Client: The target is the putative auto-transporter adhesin head GIN domain-containing protein from Pedobacter.

Target: MKTSIKTLFASALTAIVLTSSAFTTFAKDTTPVSASAAVKFNKVVVTGNAKVVLVQGNSESVTTNDELSANTTVQQKGYTLYINSTESSPATIYVNVKDLQRIDASNTAQVKTRGNFDLAVLQIFLKDGAKANVNAKVGSLYTDMKDQSDLKLSGSSAEHSLVRNDVSKLNLNDFVIAKL

Starting minibinder: NEEMEESENSFTVKFPGGRVVEHFASSPEIAKMMRKIFRRLRKKYPNIETDEDLREFMAEYWEEVAKELKKQQ

Modelled complex:
Amino acid sequence: MKTSIKTLFASALTAIVLTSSAFTTFAKDTTPVSASAAVKFNKVVVTGNAKVVLVQGNSESVTTNDELSANTTVQQKGYTLYINSTESSPATIYVNVKDLQRIDASNTAQVKTRGNFDLAVLQIFLKDGAKANVNAKVGSLYTDMKDQSDLKLSGSSAEHSLVRNDVSKLNLNDFVIAKL
Amino acid sequence: NEEMEESENSFTVKFPGGRVVEHFASSPEIAKMMRKIFRRLRKKYPNIETDEDLREFMAEYWEEVAKELKKQQ
Repeated sequence: MKTSIKTLFASALTAIVLTSSAFTTFAKDTTPVSASAAVKFNKVVVTGNAKVVLVQGNSESVTTNDELSANTTVQQKGYTLYINSTESSPATIYVNVKDLQRIDASNTAQVKTRGNFDLAVLQIFLKDGAKANVNAKVGSLYTDMKDQSDLKLSGSSAEHSLVRNDVSKLNLNDFVIAKL
Repeated sequence: NEEMEESENSFTVKFPGGRVVEHFASSPEIAKMMRKIFRRLRKKYPNIETDEDLREFMAEYWEEVAKELKKQQ
């Protein structure tokens, strides 16, 4: 058998989930989360009690308004950005994304959009006690809500397919179905 | 066992177990296309009993709708 030395550090190598983010500053008082080379992502998964603000931009980046502790992780796998926090008072994580295709939020995560989003497609998956406030102009919108999740939609879509249970909260007061 | 209710620009499908799927379209033509895709794929998925079954069906359904809407421009 090859040496346990290689196995030990091969295990460390297999623990390398390639994570990297583009650095783009939204405001003067935010800091980059990662110094890695820019890597495209189009899906965002938010878990724990993390707080995330999504902004549509020309490139992908992740920044924060405070220092992140060991109880907050930001990782990218493929085209999906994963954000988790178990902090009692989590910092706000700002995500700049060019072509957002999927928001997936669970536990007690909170996700908001800031500014305008113009998207060909968008999927929104909410479960547990997650909350989302999404403003976007979308061609095809899919929304799937479970448990006591909470969604406010504003903006428009050309079509919207919606799956939910009786206990989820959905606010469509500022949302319209309109041609592109 | 599911029930379908239709209007000019929307339709709703109620599945056993309290699961409701609502579809909204910006035109009668889009709604008609969405219903056509729904009915066609329903034949491919004759047994939708669990939340997982419904999610699998809806994933394919929505991909077909999005693709078709892109073609119609």

Consultant: All structures and binding effects here are computed predictions, not measurements.

Client: In the binder's third strand, Val21 rests on target Val163, His23 hydrogen-bonds to target Ser161, Phe24 lies against target His160 and Ile177, and Ala25 grazes the surface. Following V21I/H23L/F24L/A25R, how does binding compare with the start?

Consultant: It is predicted to be far worse, with no reliable pose. No single substitution can be blamed, and the start remains the running best.

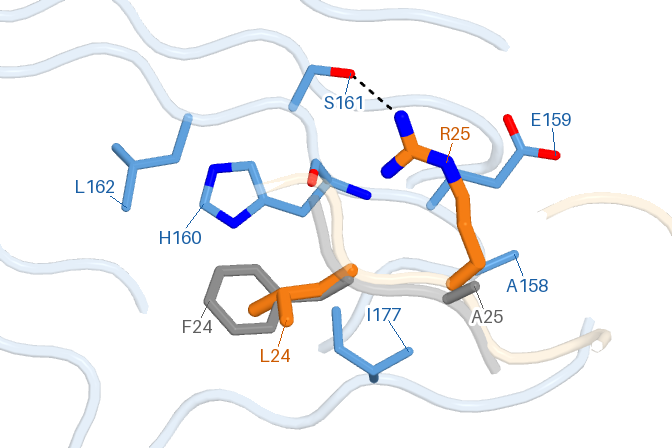
F24L and A25R near target His160 and Ile177, with old side chains gray, new ones orange and target residues blue. These views use one predicted model apiece and draw its polar contacts as dashes; the discussion ignores those that don't recur across predictions.

Client: Binder Glu22 and Ser26 make backbone hydrogen bonds with target Leu162 and Ala158, while binder Met34 touches target Glu159. Does E22Y/H23K/S26Q/M34K strengthen, weaken or preserve binding?

Consultant: Weakens it greatly, by this estimate. The binder's placement is too uncertain to show why.

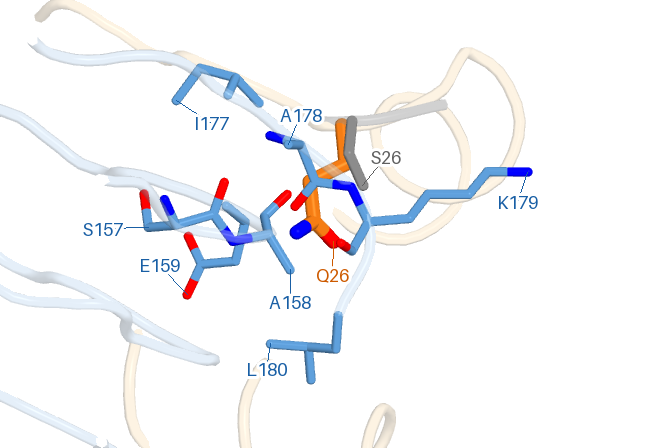
S26Q, overlaid on the earlier pose, near target Ala158, Ile177 and Lys179.

Client: Binder Glu22 also leans against its backbone partner, target Leu162. Is E22Q alone a help, a hindrance or neither?

Consultant: A predicted hindrance, leaving no dependable pose. Glutamine keeps the backbone and roughly the shape, so the negative charge may matter, though the contacts don't explain how.

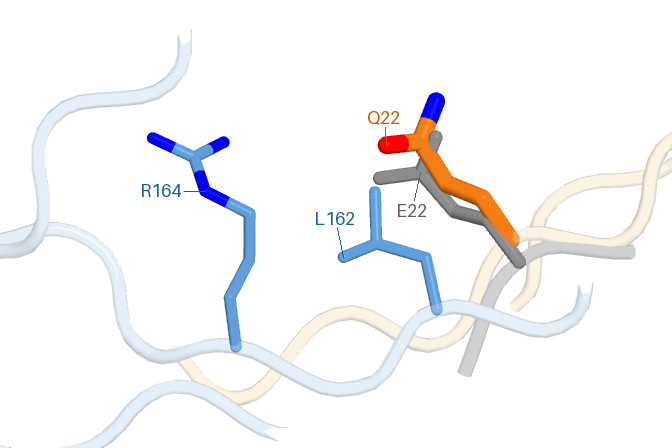
E22Q beside target Leu162 and Arg164.

Client: Binder Ala25 only brushes target Ala158, Glu159 and Ile177. Does binding survive A25P intact?

Consultant: No, it is expected to weaken, and the pose becomes uncertain. Proline restricts the backbone and lacks an amide hydrogen, which may distort the strand.

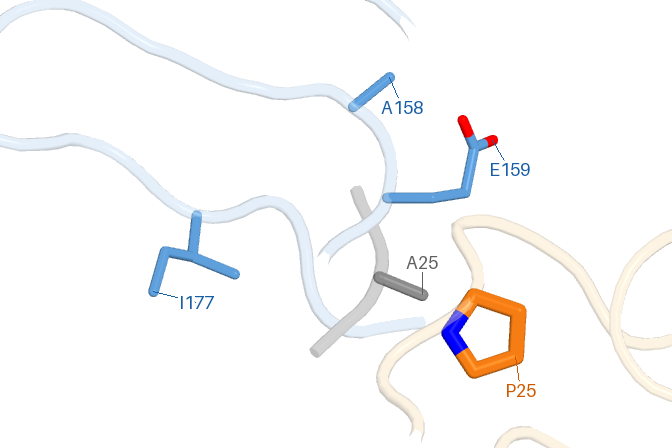
A25P near target Ala158, Glu159 and Ile177.

Client: Binder Phe24 pairs its backbone with target His160 and covers target Ile177. What does F24L alone do to binding?

Consultant: It sharply weakens predicted binding, and no clear pose emerges. Branched leucine may lack the reach or flat surface this site needs.

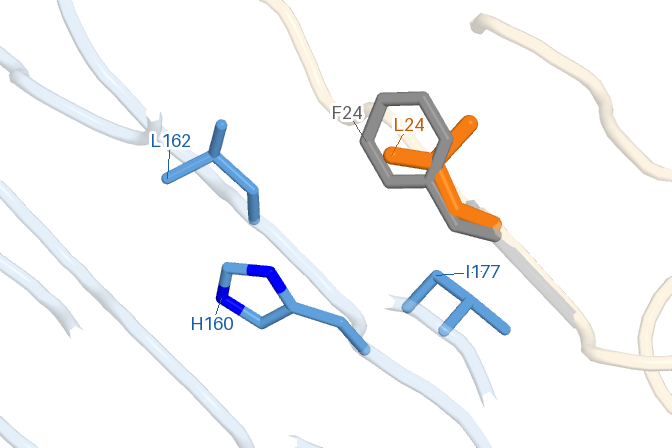
F24L among target His160, Leu162 and Ile177.

Client: Back at the binder's lightly engaged Ala25, where does the A25I variant land relative to the running best?

Consultant: Below it, in the predictions, without a trustworthy pose. Isoleucine usually suits strands, so the position may simply prefer something as small as alanine.

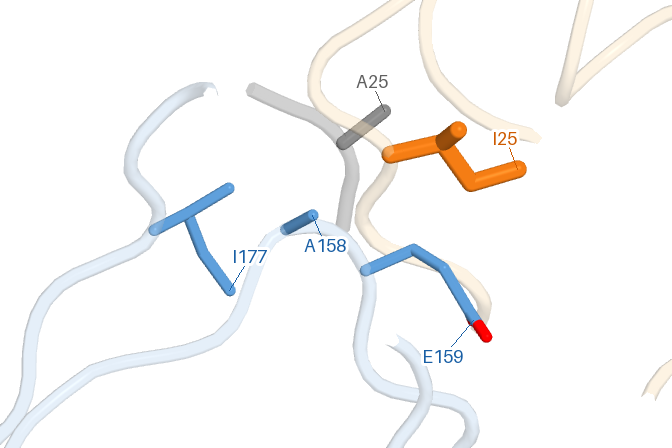
A25I near target Ala158, Glu159 and Ile177.

Client: Ile30, in the binder's first helix, skims target Ala158 and Glu159. Following I30L, how does the binder compare with the running best?

Consultant: It is predicted to bind better, so I30L carries forward. Leu30 settles against target Glu159, and binder Trp62 gains contact with target Leu122. Moving the side chain's branch outward may improve the fit.

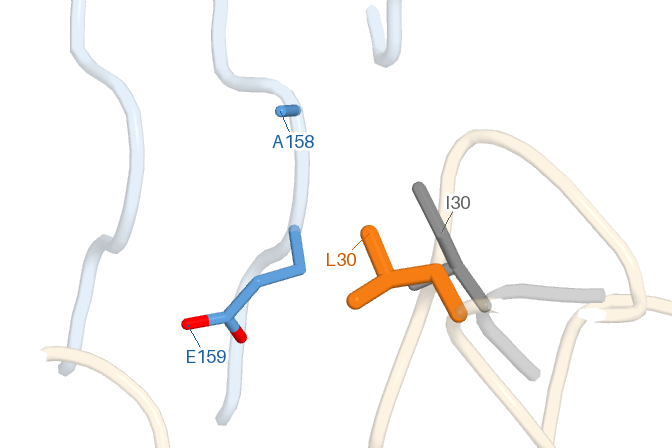
I30L beside target Ala158 and Glu159.

Client: Leu54, in the binder's second helix, just reaches target Val163. What is your best estimate of whether L54Y strengthens, weakens or preserves binding?

Consultant: Preserves it, by this estimate, and Leu54 stays. Tyr54 only grazes target Tyr142 and Val163, probably too lightly to matter. Binder Phe24 and Leu69 gain contacts without evident benefit.

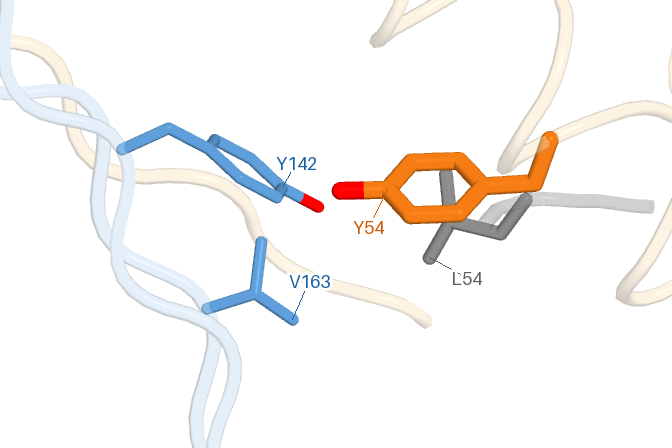
L54Y near target Tyr142 and Val163.

Client: Ala59, on the same helix, has no lasting contact with the target. What is your verdict on A59Q: help, hindrance or neither?

Consultant: A large predicted help, and it joins the running best. Gln59 hydrogen-bonds to target Gln123 and rests on target Phe125. Binder Trp62 adds hydrogen bonds to the target's Glu159 and Leu141 backbone, although binder His23 loses its hydrogen bond and Leu30 its packing. The longer polar side chain seems to anchor the helix across a gap alanine cannot span.

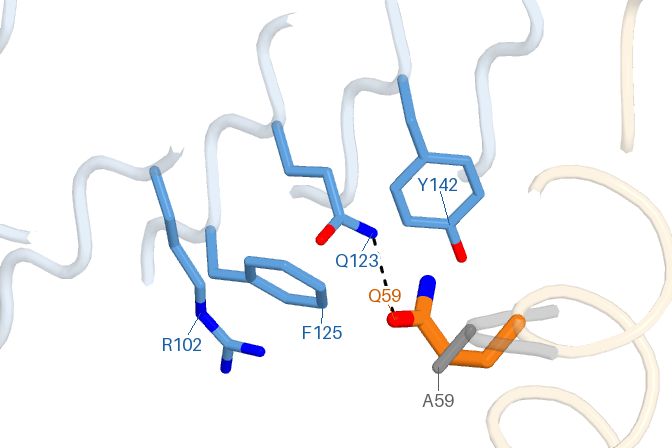
A59Q with target Arg102, Gln123, Phe125 and Tyr142.

Client: Binder Met58 lies on target Tyr142 and Val163, and binder Trp62 spans target Val121 to Gln123 and Ser140 to Tyr142. Does binding survive E22I/M34R/M58L/W62V intact?

Consultant: No, modelled binding weakens severely, with no reliable placement. Losing tryptophan's broad ring is a plausible cause, but the other substitutions could contribute.

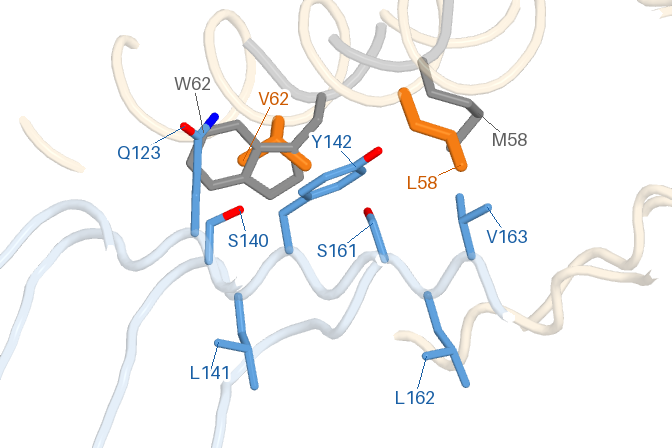
W62V and M58L near target Gln123, Tyr142 and Val163.

Client: Binder Tyr61 brushes target Ser161, and binder Ala66 brushes target Val121 and Ser140. Changing them along with Phe24 and Gln59, what does F24I/Q59D/Y61Q/A66V do?

Consultant: It greatly weakens predicted binding. Ile24 keeps its backbone bond to target His160 but stops packing there, Asp59 and Gln61 make no steady contact, and binder Arg55 loses its salt bridge to target Asp144. Together, these losses appear to outweigh gains such as Val66 meeting target Val121.

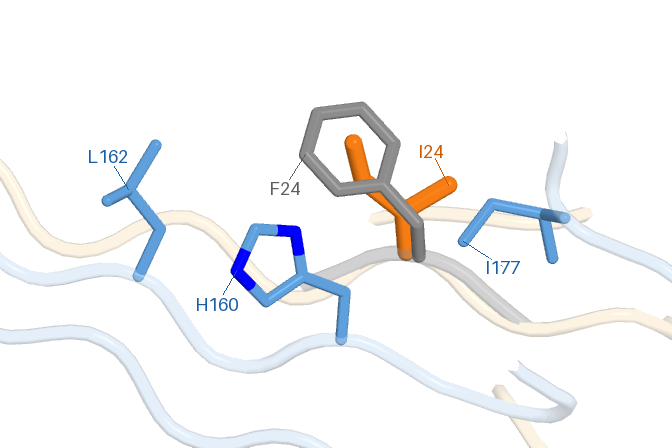
F24I among target His160, Leu162 and Ile177.

Client: Binder Phe24 sits against target His160 and Ile177, while binder Ala25, Leu30 and Tyr61 make only glancing contact. Where does F24I/A25M/L30F/Y61N land?

Consultant: Far below the running best, as computed, with an unresolved pose. That fits the earlier sensitivity of positions 24 and 25, without isolating either.

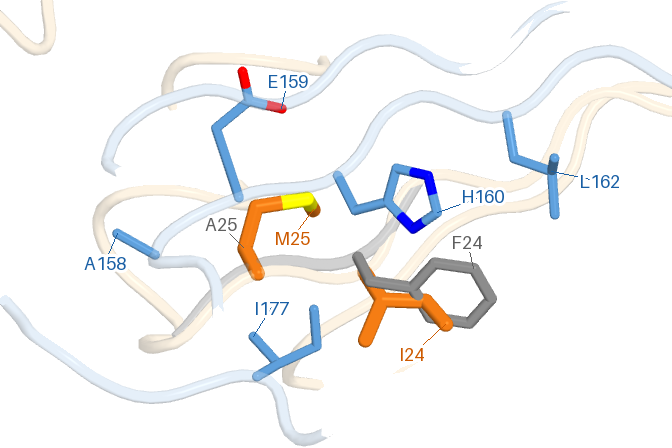
F24I and A25M, overlaid on the earlier pose, near target Glu159, His160 and Ile177.

Client: Glu63, in the binder's second helix, has no consistent target partner. Following E63F, how does binding compare?

Consultant: It is predicted to be comparable, so the running best is unchanged. Phe63 finds no partner either, which probably explains the tolerance.

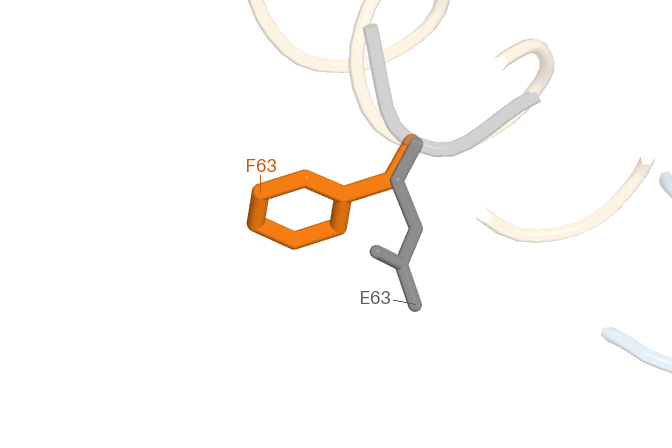
E63F, with no target residue close enough to draw.

Client: Binder His23 now only skims target His160 and Ser161. Binder Arg55 touches target Phe125 and bridges to Asp144, but lies near the target's positive Lys146. Is H23N/F24R/R55E/E63F a help, a hindrance or neither?

Consultant: A predicted help, and all four substitutions carry forward. Asn23 hydrogen-bonds to target Ser161. Arg24 retains the backbone bond to target His160 and packing on Ile177, perhaps because it is long and flat-ended. Glu55 forms a salt bridge with target Lys146, though it sits near negative Asp144, and binder Arg19 gains contact with that lysine. Phe63 stays unengaged. The credit belongs to the combination.

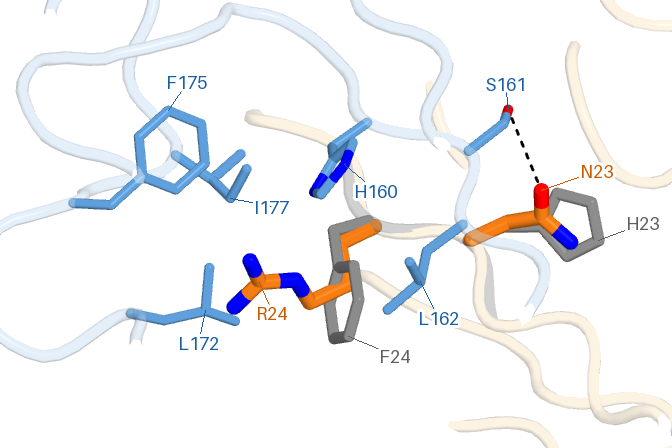
F24R and H23N near target His160, Ser161, Leu162 and Ile177.

Client: Binder Asn23 holds that hydrogen bond to target Ser161. Does binding survive N23Y intact?

Consultant: No, it is expected to weaken, so Asn23 stays. Tyr23 merely rests against the serine. Binder Val20 loses its backbone bond to target Arg164, and binder Arg19 leaves target Lys146, suggesting that the bulky ring loosens the strand pairing.

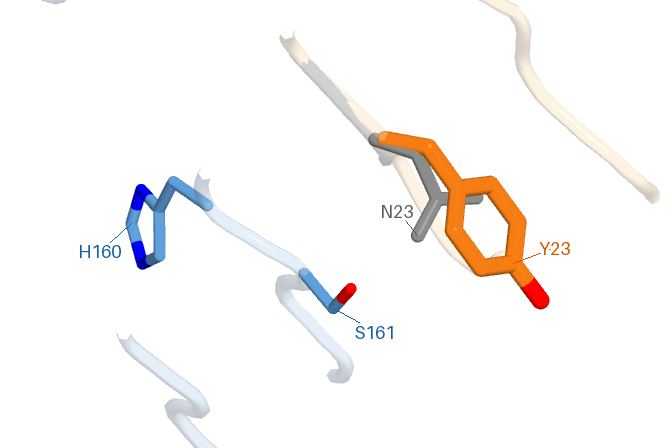
N23Y beside target His160 and Ser161.

Client: Which design is best overall?

Consultant: The H23N/F24R/I30L/R55E/A59Q/E63F variant, predicted to bind far better than the start, with a confidently modelled interface.

Its sequence: NEEMEESENSFTVKFPGGRVVENRASSPELAKMMRKIFRRLRKKYPNIETDEDLEEFMQEYWFEVAKELKKQQ

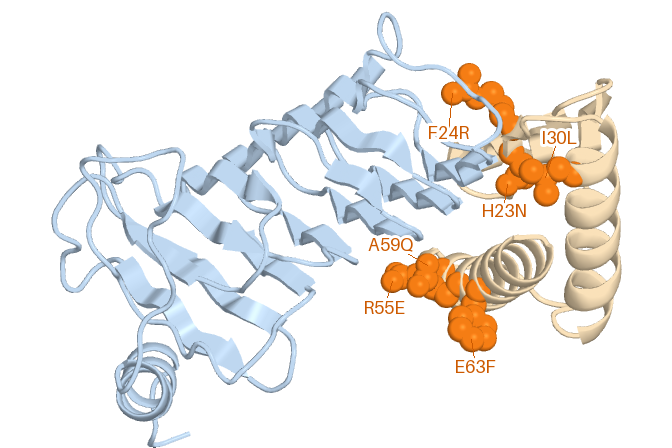
The final complex, with the target pale blue, the binder pale orange and side chains that differ from the start as orange spheres.

Client: What does this target want from a binder?

Consultant: The predictions favor a strand and adjoining loop whose positions 20, 22, 24 and 26 pair with the backbone of target Arg164, Leu162, His160 and Ala158. Along it, they favor glutamate at 22, a compact hydrogen-bonding residue at 23, phenylalanine at 24 (or arginine, seen only in combination) and alanine at 25.

On the binder's helices, they favor leucine at 30 and especially glutamine at 59, reaching target Gln123. The best design also keeps Met58 and the broad Trp62 against target Tyr142, and a charge at 55 facing target Asp144 and Lys146.

They argue against branched aliphatic residues at 24, proline or added bulk at 25, tyrosine at 23 and neutralizing Glu22. Aromatic rings at the peripheral positions 54 and 63 offer no predicted gain on their own.